# Design review: a nanobody against a HEPN domain-containing protein

The surface this nanobody covered on its target, a HEPN domain-containing protein, was largely helical, with alanines and aliphatic side chains bordered by charged residues. The nanobody reached it mainly through CDR3, with further contacts from CDR1, CDR2 and the framework.

Target sequence: MNHHDEASLRSAISRAYYGVFCISRNKKDFKNYKLKKGENIHRIIINKYKNSHDNNEKIVGKYLDDLRRNRNYSDYDEDKTIDFELAQRVLIKTKKILDNLGIKL

Starting nanobody: QVQLQESGGGLVQAGGSLRLSCAASGGTFSGFPMGWFRQAPGKEREFVAASSWSGGSTYYADSVRGRFTISRDNAKNTVYLEMNSLKPEDTAVYYCAAAIGFIGFLRDPENIAFWGQGTQVTVSS

In silico complex, binder last:
Amino acid sequence: MNHHDEASLRSAISRAYYGVFCISRNKKDFKNYKLKKGENIHRIIINKYKNSHDNNEKIVGKYLDDLRRNRNYSDYDEDKTIDFELAQRVLIKTKKILDNLGIKL
Amino acid sequence: QVQLQESGGGLVQAGGSLRLSCAASGGTFSGFPMGWFRQAPGKEREFVAASSWSGGSTYYADSVRGRFTISRDNAKNTVYLEMNSLKPEDTAVYYCAAAIGFIGFLRDPENIAFWGQGTQVTVSS
């Protein structure tokens, strides 16, 4: 994969996270939540899922957290290998999130 | 090495038909939403058709709806575009595309993780 293809893949990984994050946030009715000083909406939503009593929601939180870390690597760490194997892992996690949210694709 | 390779392009008269194939190699694409884009000379690459990773959902650009059919054979790691009632304005390089996420990502070329090399389709009047 040349440098241009890697940049496209990095962008796609980041956008995949934002897509499933927005769906997850909307499922918790947080689309219009007004942030207080010092709050991070990603951390709030991820924690709401991770601390849920619903096992499906716990899985959503786990994979959202994992995807958030991968997005950070793909956005900033040029030493990290960005390849098809990472794309597959990200894809699997997005499917797990959607399945556990009850969204059929 | 992962590659998407299009085939089936060529020269065809208006009203004719072509079937494009996109064979994936170096990795399994059965879990990816996949689709087709096209780029005419002097224009931006535009969305044509998309298929969900399950194959159960499809979307088409308004300009091709009713004339083009996307399908996929996950066992062959291949996606197809059957193009009927072709018009000169369908002349373009056609690109296979795969996104990470759900089918809606395929509408925006900036969401595409993997692009094919392209195949030329020319529709003469």

Residues are numbered sequentially along each chain, without an antibody numbering scheme. All structures and outcomes here were computed, so they are plausible predictions that no experiment has checked. Each mutant was compared with the parent sequence, meaning the best design at that point.

## Phe32→Val

The CDR1 mutation Phe32→Val scored far below the parent sequence. The phenylalanine had rested against the target's Phe84, Ala87, Gln88 and Leu91, whereas the mutant could not be placed reliably on the target. Valine is also hydrophobic, but was probably too short to cover this patch.

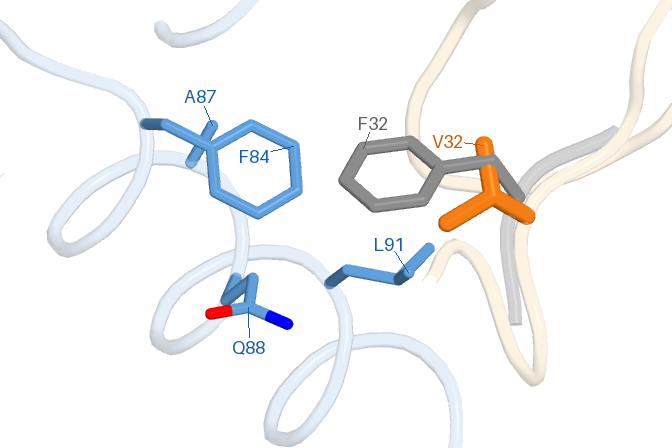
Phe32→Val overlaid on the earlier pose near target Phe84, Ala87, Gln88 and Leu91, with the old side chain gray, the new one orange and target residues blue. Each close-up shows one of several predicted models, with close polar atoms joined by dashes; some don't hold up in repeat predictions, and the text doesn't count them.

## Ile112→Val

With Ile112→Val in CDR3, the mutant scored about level with the parent sequence and was not kept. Both side chains only grazed the target's Ser8 and Ala12, so the missing methyl group apparently mattered little.

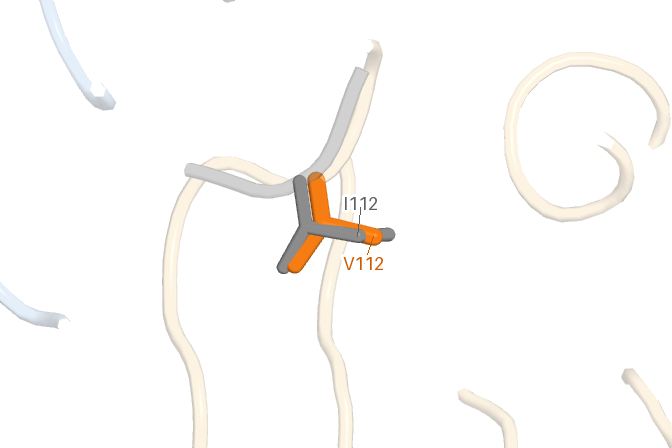
Ile112→Val, with no target residue near enough to be drawn.

## Gly101→Pro

Gly101→Pro, also in CDR3, scored far below the parent sequence. Glycine had lightly touched the target's Leu91 and Thr94, and proline left the binding pose uncertain. Proline restricts the backbone and removes its amide hydrogen, either of which could have disturbed the loop.

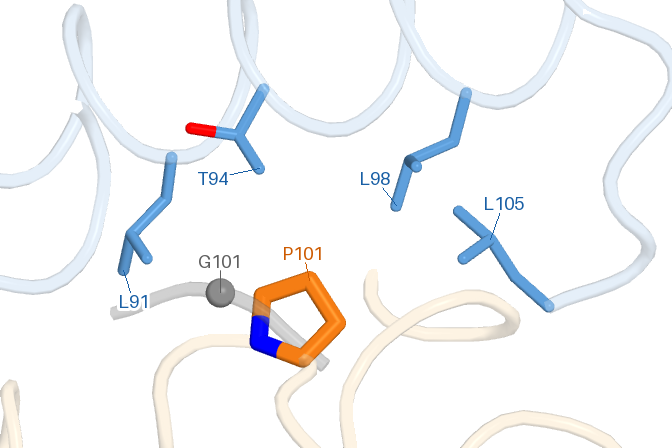
Gly101→Pro near target Leu91, Thr94, Leu98 and Leu105.

## Gly101→Ala

At the same position, Gly101→Ala scored above the parent sequence and was carried forward. Alanine retained the faint contacts with the target's Leu91 and Thr94 and also brushed Ala16. Its methyl group may have filled a small gap or steadied the loop, though such light contacts do not settle the reason.

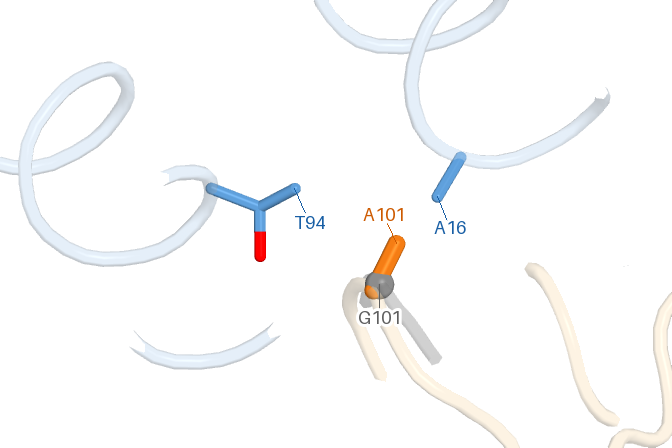
Gly101→Ala beside target Ala16 and Thr94.

## Ile100→Arg

Introducing Ile100→Arg in CDR3 gave a mutant that scored far below the parent sequence. Isoleucine had nestled among the target's Ala12, Ile13, Ala16, Ala87, Val90 and Leu91; with arginine, no dependable pose emerged. A long, charged side chain was probably too costly to bury in this nonpolar pocket.

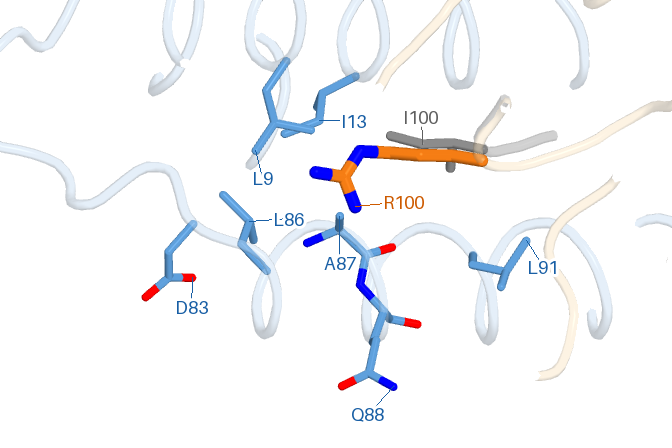
Ile100→Arg overlaid on the earlier pose near target Leu9, Ile13, Ala87 and Leu91.

## Ile100→Leu

The Ile100→Leu mutant scored above the parent sequence and replaced it, with Ala101 retained. Leucine stayed against the target's Ala12, Ile13, Ala87 and Val90, loosened the contacts with Ala16 and Leu91, and gained a backbone hydrogen bond to Thr94. Moving the side-chain branch farther from the backbone may have let the loop settle into that bond while keeping the pocket filled.

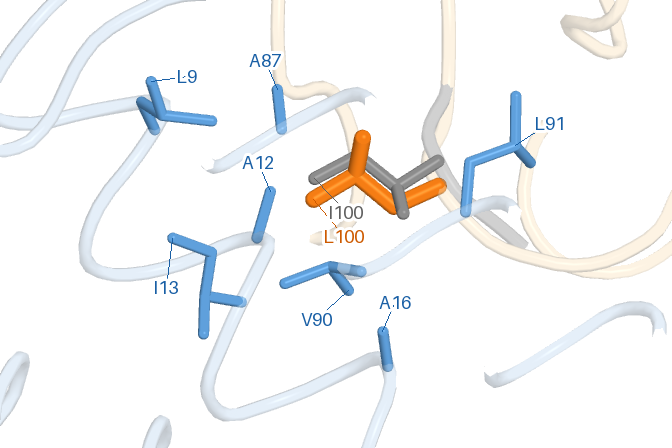
Ile100→Leu among target Ala12, Ile13, Ala16, Ala87, Val90 and Leu91.

## Ala101→Gln

Ala101→Gln scored far below the parent sequence. Alanine had just reached the target's Leu91 and Thr94, while the glutamine mutant had no trustworthy placement. Its polar amide may have lacked hydrogen-bond partners in these mostly hydrophobic surroundings.

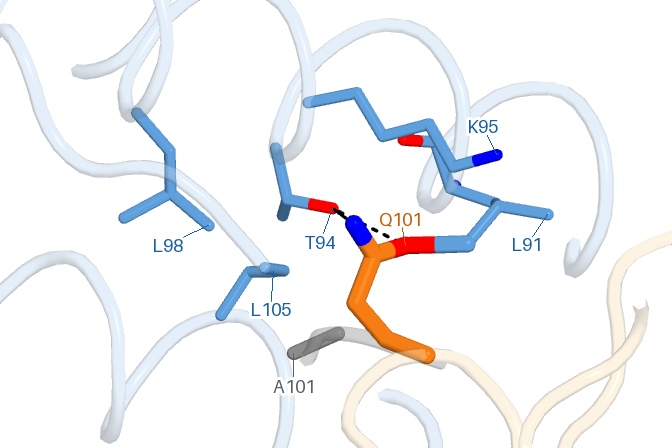
Ala101→Gln near target Leu91, Thr94, Lys95 and Leu98.

## Phe105→Ser

Farther along CDR3, Phe105→Ser scored below the parent sequence. The ring had covered the target's Arg15, Ala16 and Gly19, but serine made no lasting contact. A backbone hydrogen bond between the nanobody's Gly31 and the target's Lys95 also disappeared. Losing nonpolar bulk here may have unsettled the wider interface.

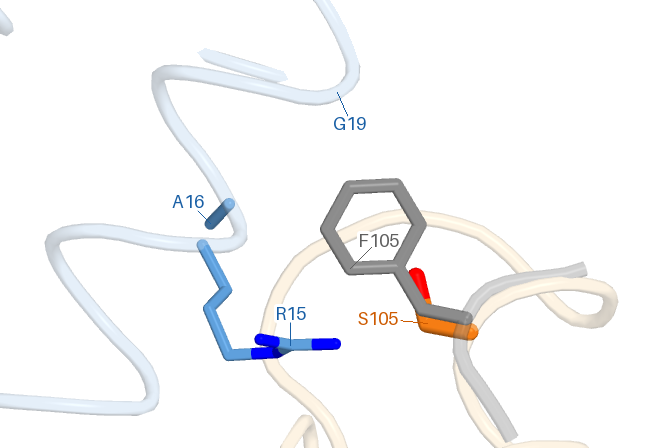
Phe105→Ser beside target Arg15, Ala16 and Gly19.

## Phe114→Lys

Near the end of CDR3, the Phe114→Lys mutant scored far below the parent sequence. Phenylalanine had lain against the target's Leu9, Phe84 and Ala87, and with lysine the complex could not be modelled convincingly. A flexible, charged chain was presumably a poor substitute for a ring on this hydrophobic patch.

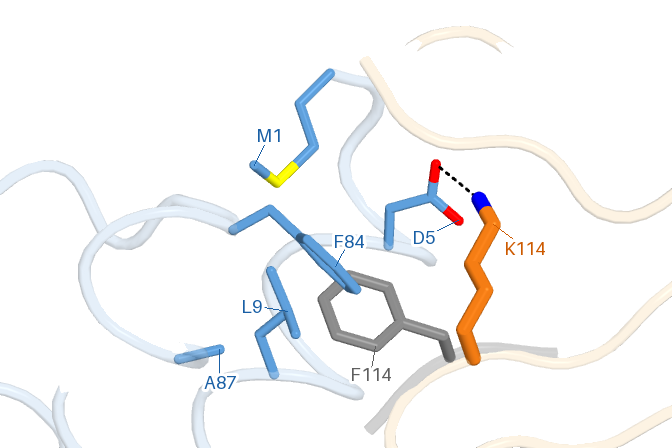
Phe114→Lys near target Asp5, Leu9, Phe84 and Ala87.

## Phe114→Gln

Phe114→Gln scored far below the parent sequence as well. Again, no reliable pose replaced the ring's contacts with the target's Leu9, Phe84 and Ala87. Because glutamine is neutral, the shared problem was probably the loss of a broad hydrophobic side chain, and not charge alone.

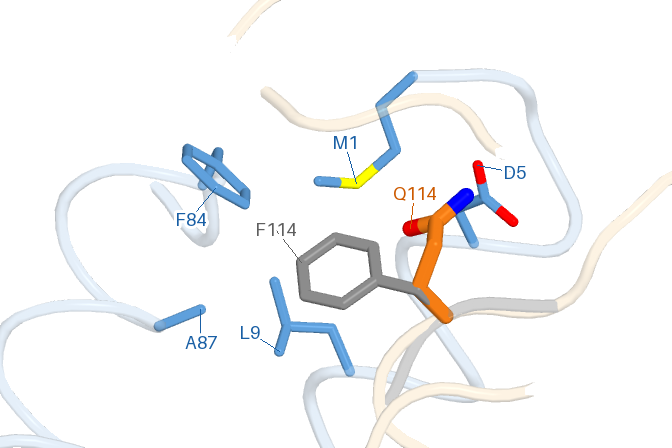
Phe114→Gln overlaid on the earlier pose near target Leu9, Phe84 and Ala87.

## Phe29→Ser

In CDR1, Phe29→Ser scored far below the parent sequence. The original ring had leaned on the target's Phe84, and the serine mutant's position was left unresolved. That was a large effect for so limited a contact, suggesting that Phe29 might also have supported the shape of its loop.

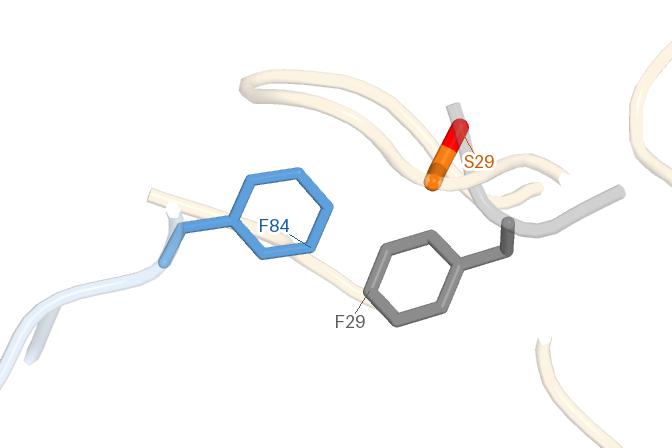
Phe29→Ser overlaid on the earlier pose beside target Phe84.

## Phe105→Ile

Phe105→Ile scored roughly the same as the parent sequence, which stayed unchanged. Where phenylalanine had covered the target's Arg15, Ala16 and Gly19, isoleucine merely skimmed Ala16. However, the nanobody's Ala101 closed onto Ala16, and its Phe102 onto Gly19 and Val20. This compensation may explain why isoleucine was tolerated where serine was not.

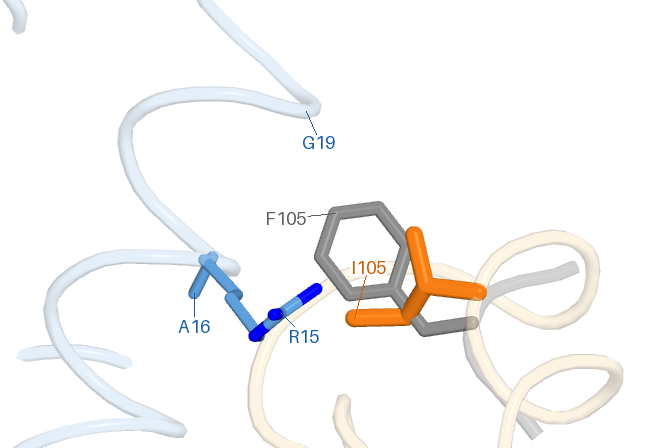
Phe105→Ile beside target Arg15, Ala16 and Gly19.

## Trp53→Phe

The CDR2 mutation Trp53→Phe scored above the parent sequence and joined Leu100 and Ala101 in the new one. Phenylalanine kept tryptophan's contact with the target's Lys95 and added one with Leu105. The smaller ring seemed to fit better between the lysine's aliphatic stem and the leucine at the target's C-terminus.

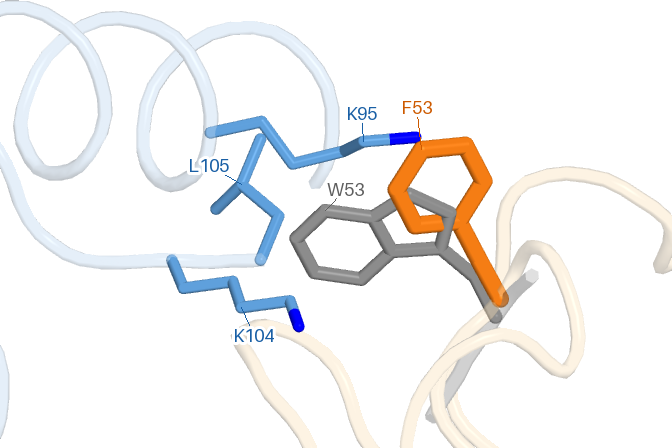
Trp53→Phe near target Lys95, Lys104 and Leu105.

## Leu100→Ile

Reverting with Leu100→Ile scored below the parent sequence. Both residues contacted the target's Ala12, Ile13, Ala16, Ala87 and Val90, but isoleucine added Leu91 and gave up the backbone hydrogen bond to Thr94. The nanobody's Phe105 also gained contact with Arg15, while its Phe102 lost the target's Leu105. Leucine had now been preferred in two backgrounds, both times with the Thr94 bond, which suggests that the loop geometry it allowed mattered.

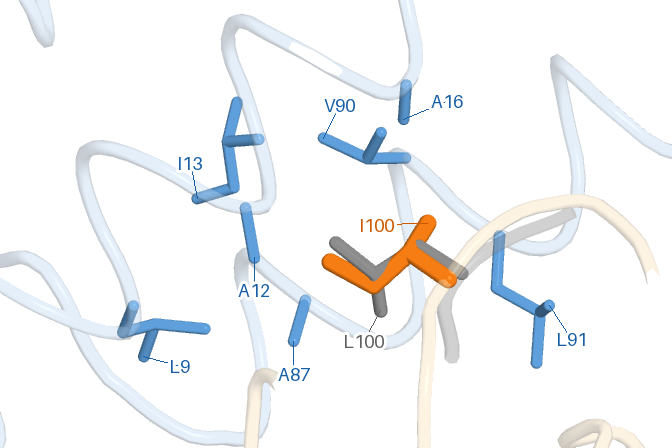
Leu100→Ile among target Ala12, Ile13, Ala16, Ala87, Val90 and Leu91.

## Thr28→Trp

With Thr28→Trp in CDR1, the mutant scored far below the parent sequence. Threonine had made only glancing contact with the target's Phe84 and Gln88, and tryptophan yielded no credible pose. The bulky indole may have crowded this edge or reshaped the loop, but the contacts do not show which.

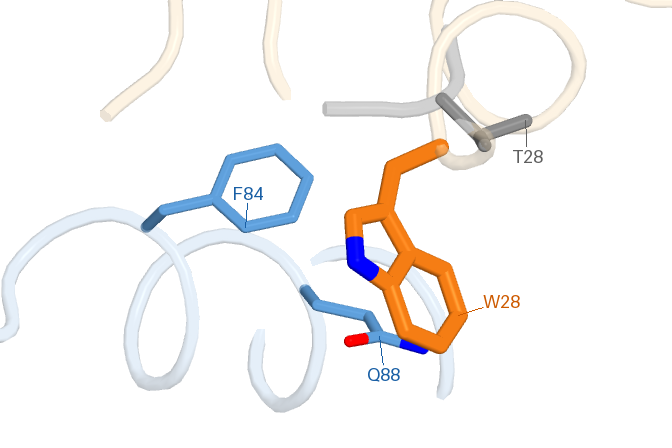
Thr28→Trp beside target Phe84 and Gln88.

## Ala101→Phe

Ala101→Phe scored below the parent sequence. Alanine had lightly touched the target's Leu91, Thr94, Lys95 and Leu98, whereas the ring pressed against Gly19, Val20, Ile23, Thr94 and Leu98. The nanobody's Phe105 gained Arg15, and its Glu110 gained a backbone hydrogen bond to Ser11.

Other contacts were lost: the nanobody's Phe53 left the target's Leu105, Phe102 left Leu98, and Phe105 left Gly19. A large hydrophobic residue could therefore be accommodated, unlike glutamine, but apparently by displacing its neighbors.

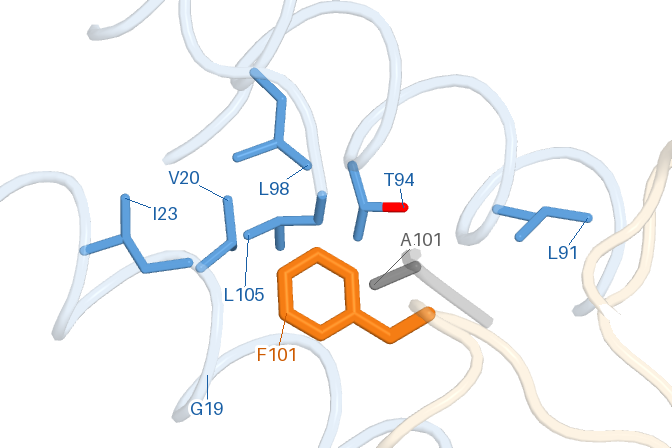
Ala101→Phe among target Gly19, Val20, Ile23, Thr94 and Leu98.

## Ala113→Tyr

The CDR3 mutant Ala113→Tyr scored below the parent sequence. Alanine had grazed the target's His4, Leu9 and Ala12, while tyrosine lay against Ser8, Leu9 and Asp83 and hydrogen-bonded to Asp83. The nanobody's Phe105 gained Arg15, but its Phe114 lost Leu9 and its Phe102 lost the target's Leu105. The new ring may have competed with Phe114 for Leu9, costing more than it contributed.

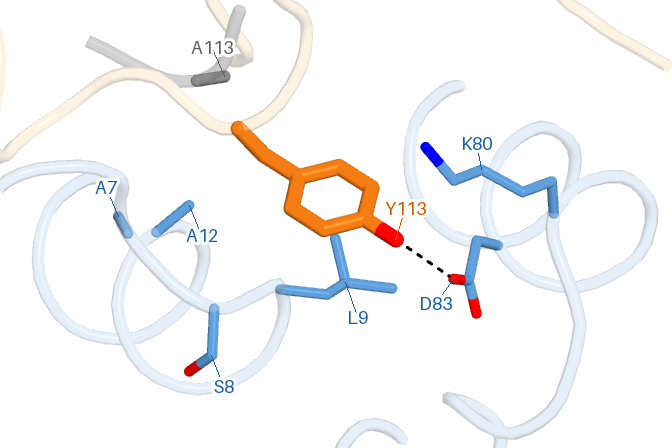
Ala113→Tyr near target Ser8, Leu9, Ala12 and Asp83.

## The final design and what the target favors

The best design carried Trp53→Phe, Ile100→Leu and Gly101→Ala. It scored far above the starting nanobody, and its interface was predicted with moderate confidence.

Final nanobody: QVQLQESGGGLVQAGGSLRLSCAASGGTFSGFPMGWFRQAPGKEREFVAASSFSGGSTYYADSVRGRFTISRDNAKNTVYLEMNSLKPEDTAVYYCAAALAFIGFLRDPENIAFWGQGTQVTVSS

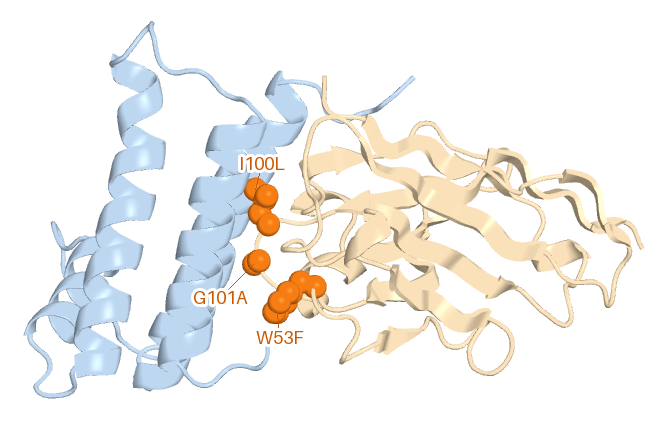
The final complex, with the target pale blue, the nanobody pale orange and side chains that differ from the start shown as orange spheres.

The predictions favor a hydrophobic anchor at nanobody position 100, in the pocket formed by the target's Ala12, Ile13, Ala16, Ala87 and Val90. Leucine, with its backbone hydrogen bond to Thr94, did best there, and alanine did best beside it at 101. They also favor keeping the nanobody's Phe29, Phe32 and Phe114 around the target's Phe84, and phenylalanine at 53 against Lys95 and Leu105. Position 105 accepted either phenylalanine or isoleucine.

Some modelled contacts were never tested by mutating the residue involved. These included the nanobody's Phe102 against the target's Ile23, Leu98, Ile103 and Leu105, its Glu110 salt bridge to Arg15, and its Ser57 hydrogen bond to Lys104.

The predictions disfavor polar or charged replacements for the hydrophobic contact residues, valine at 32, proline or glutamine at 101, and large rings at 28, 101 and 113. On this surface they favor small adjustments of fit that preserve the surrounding contacts.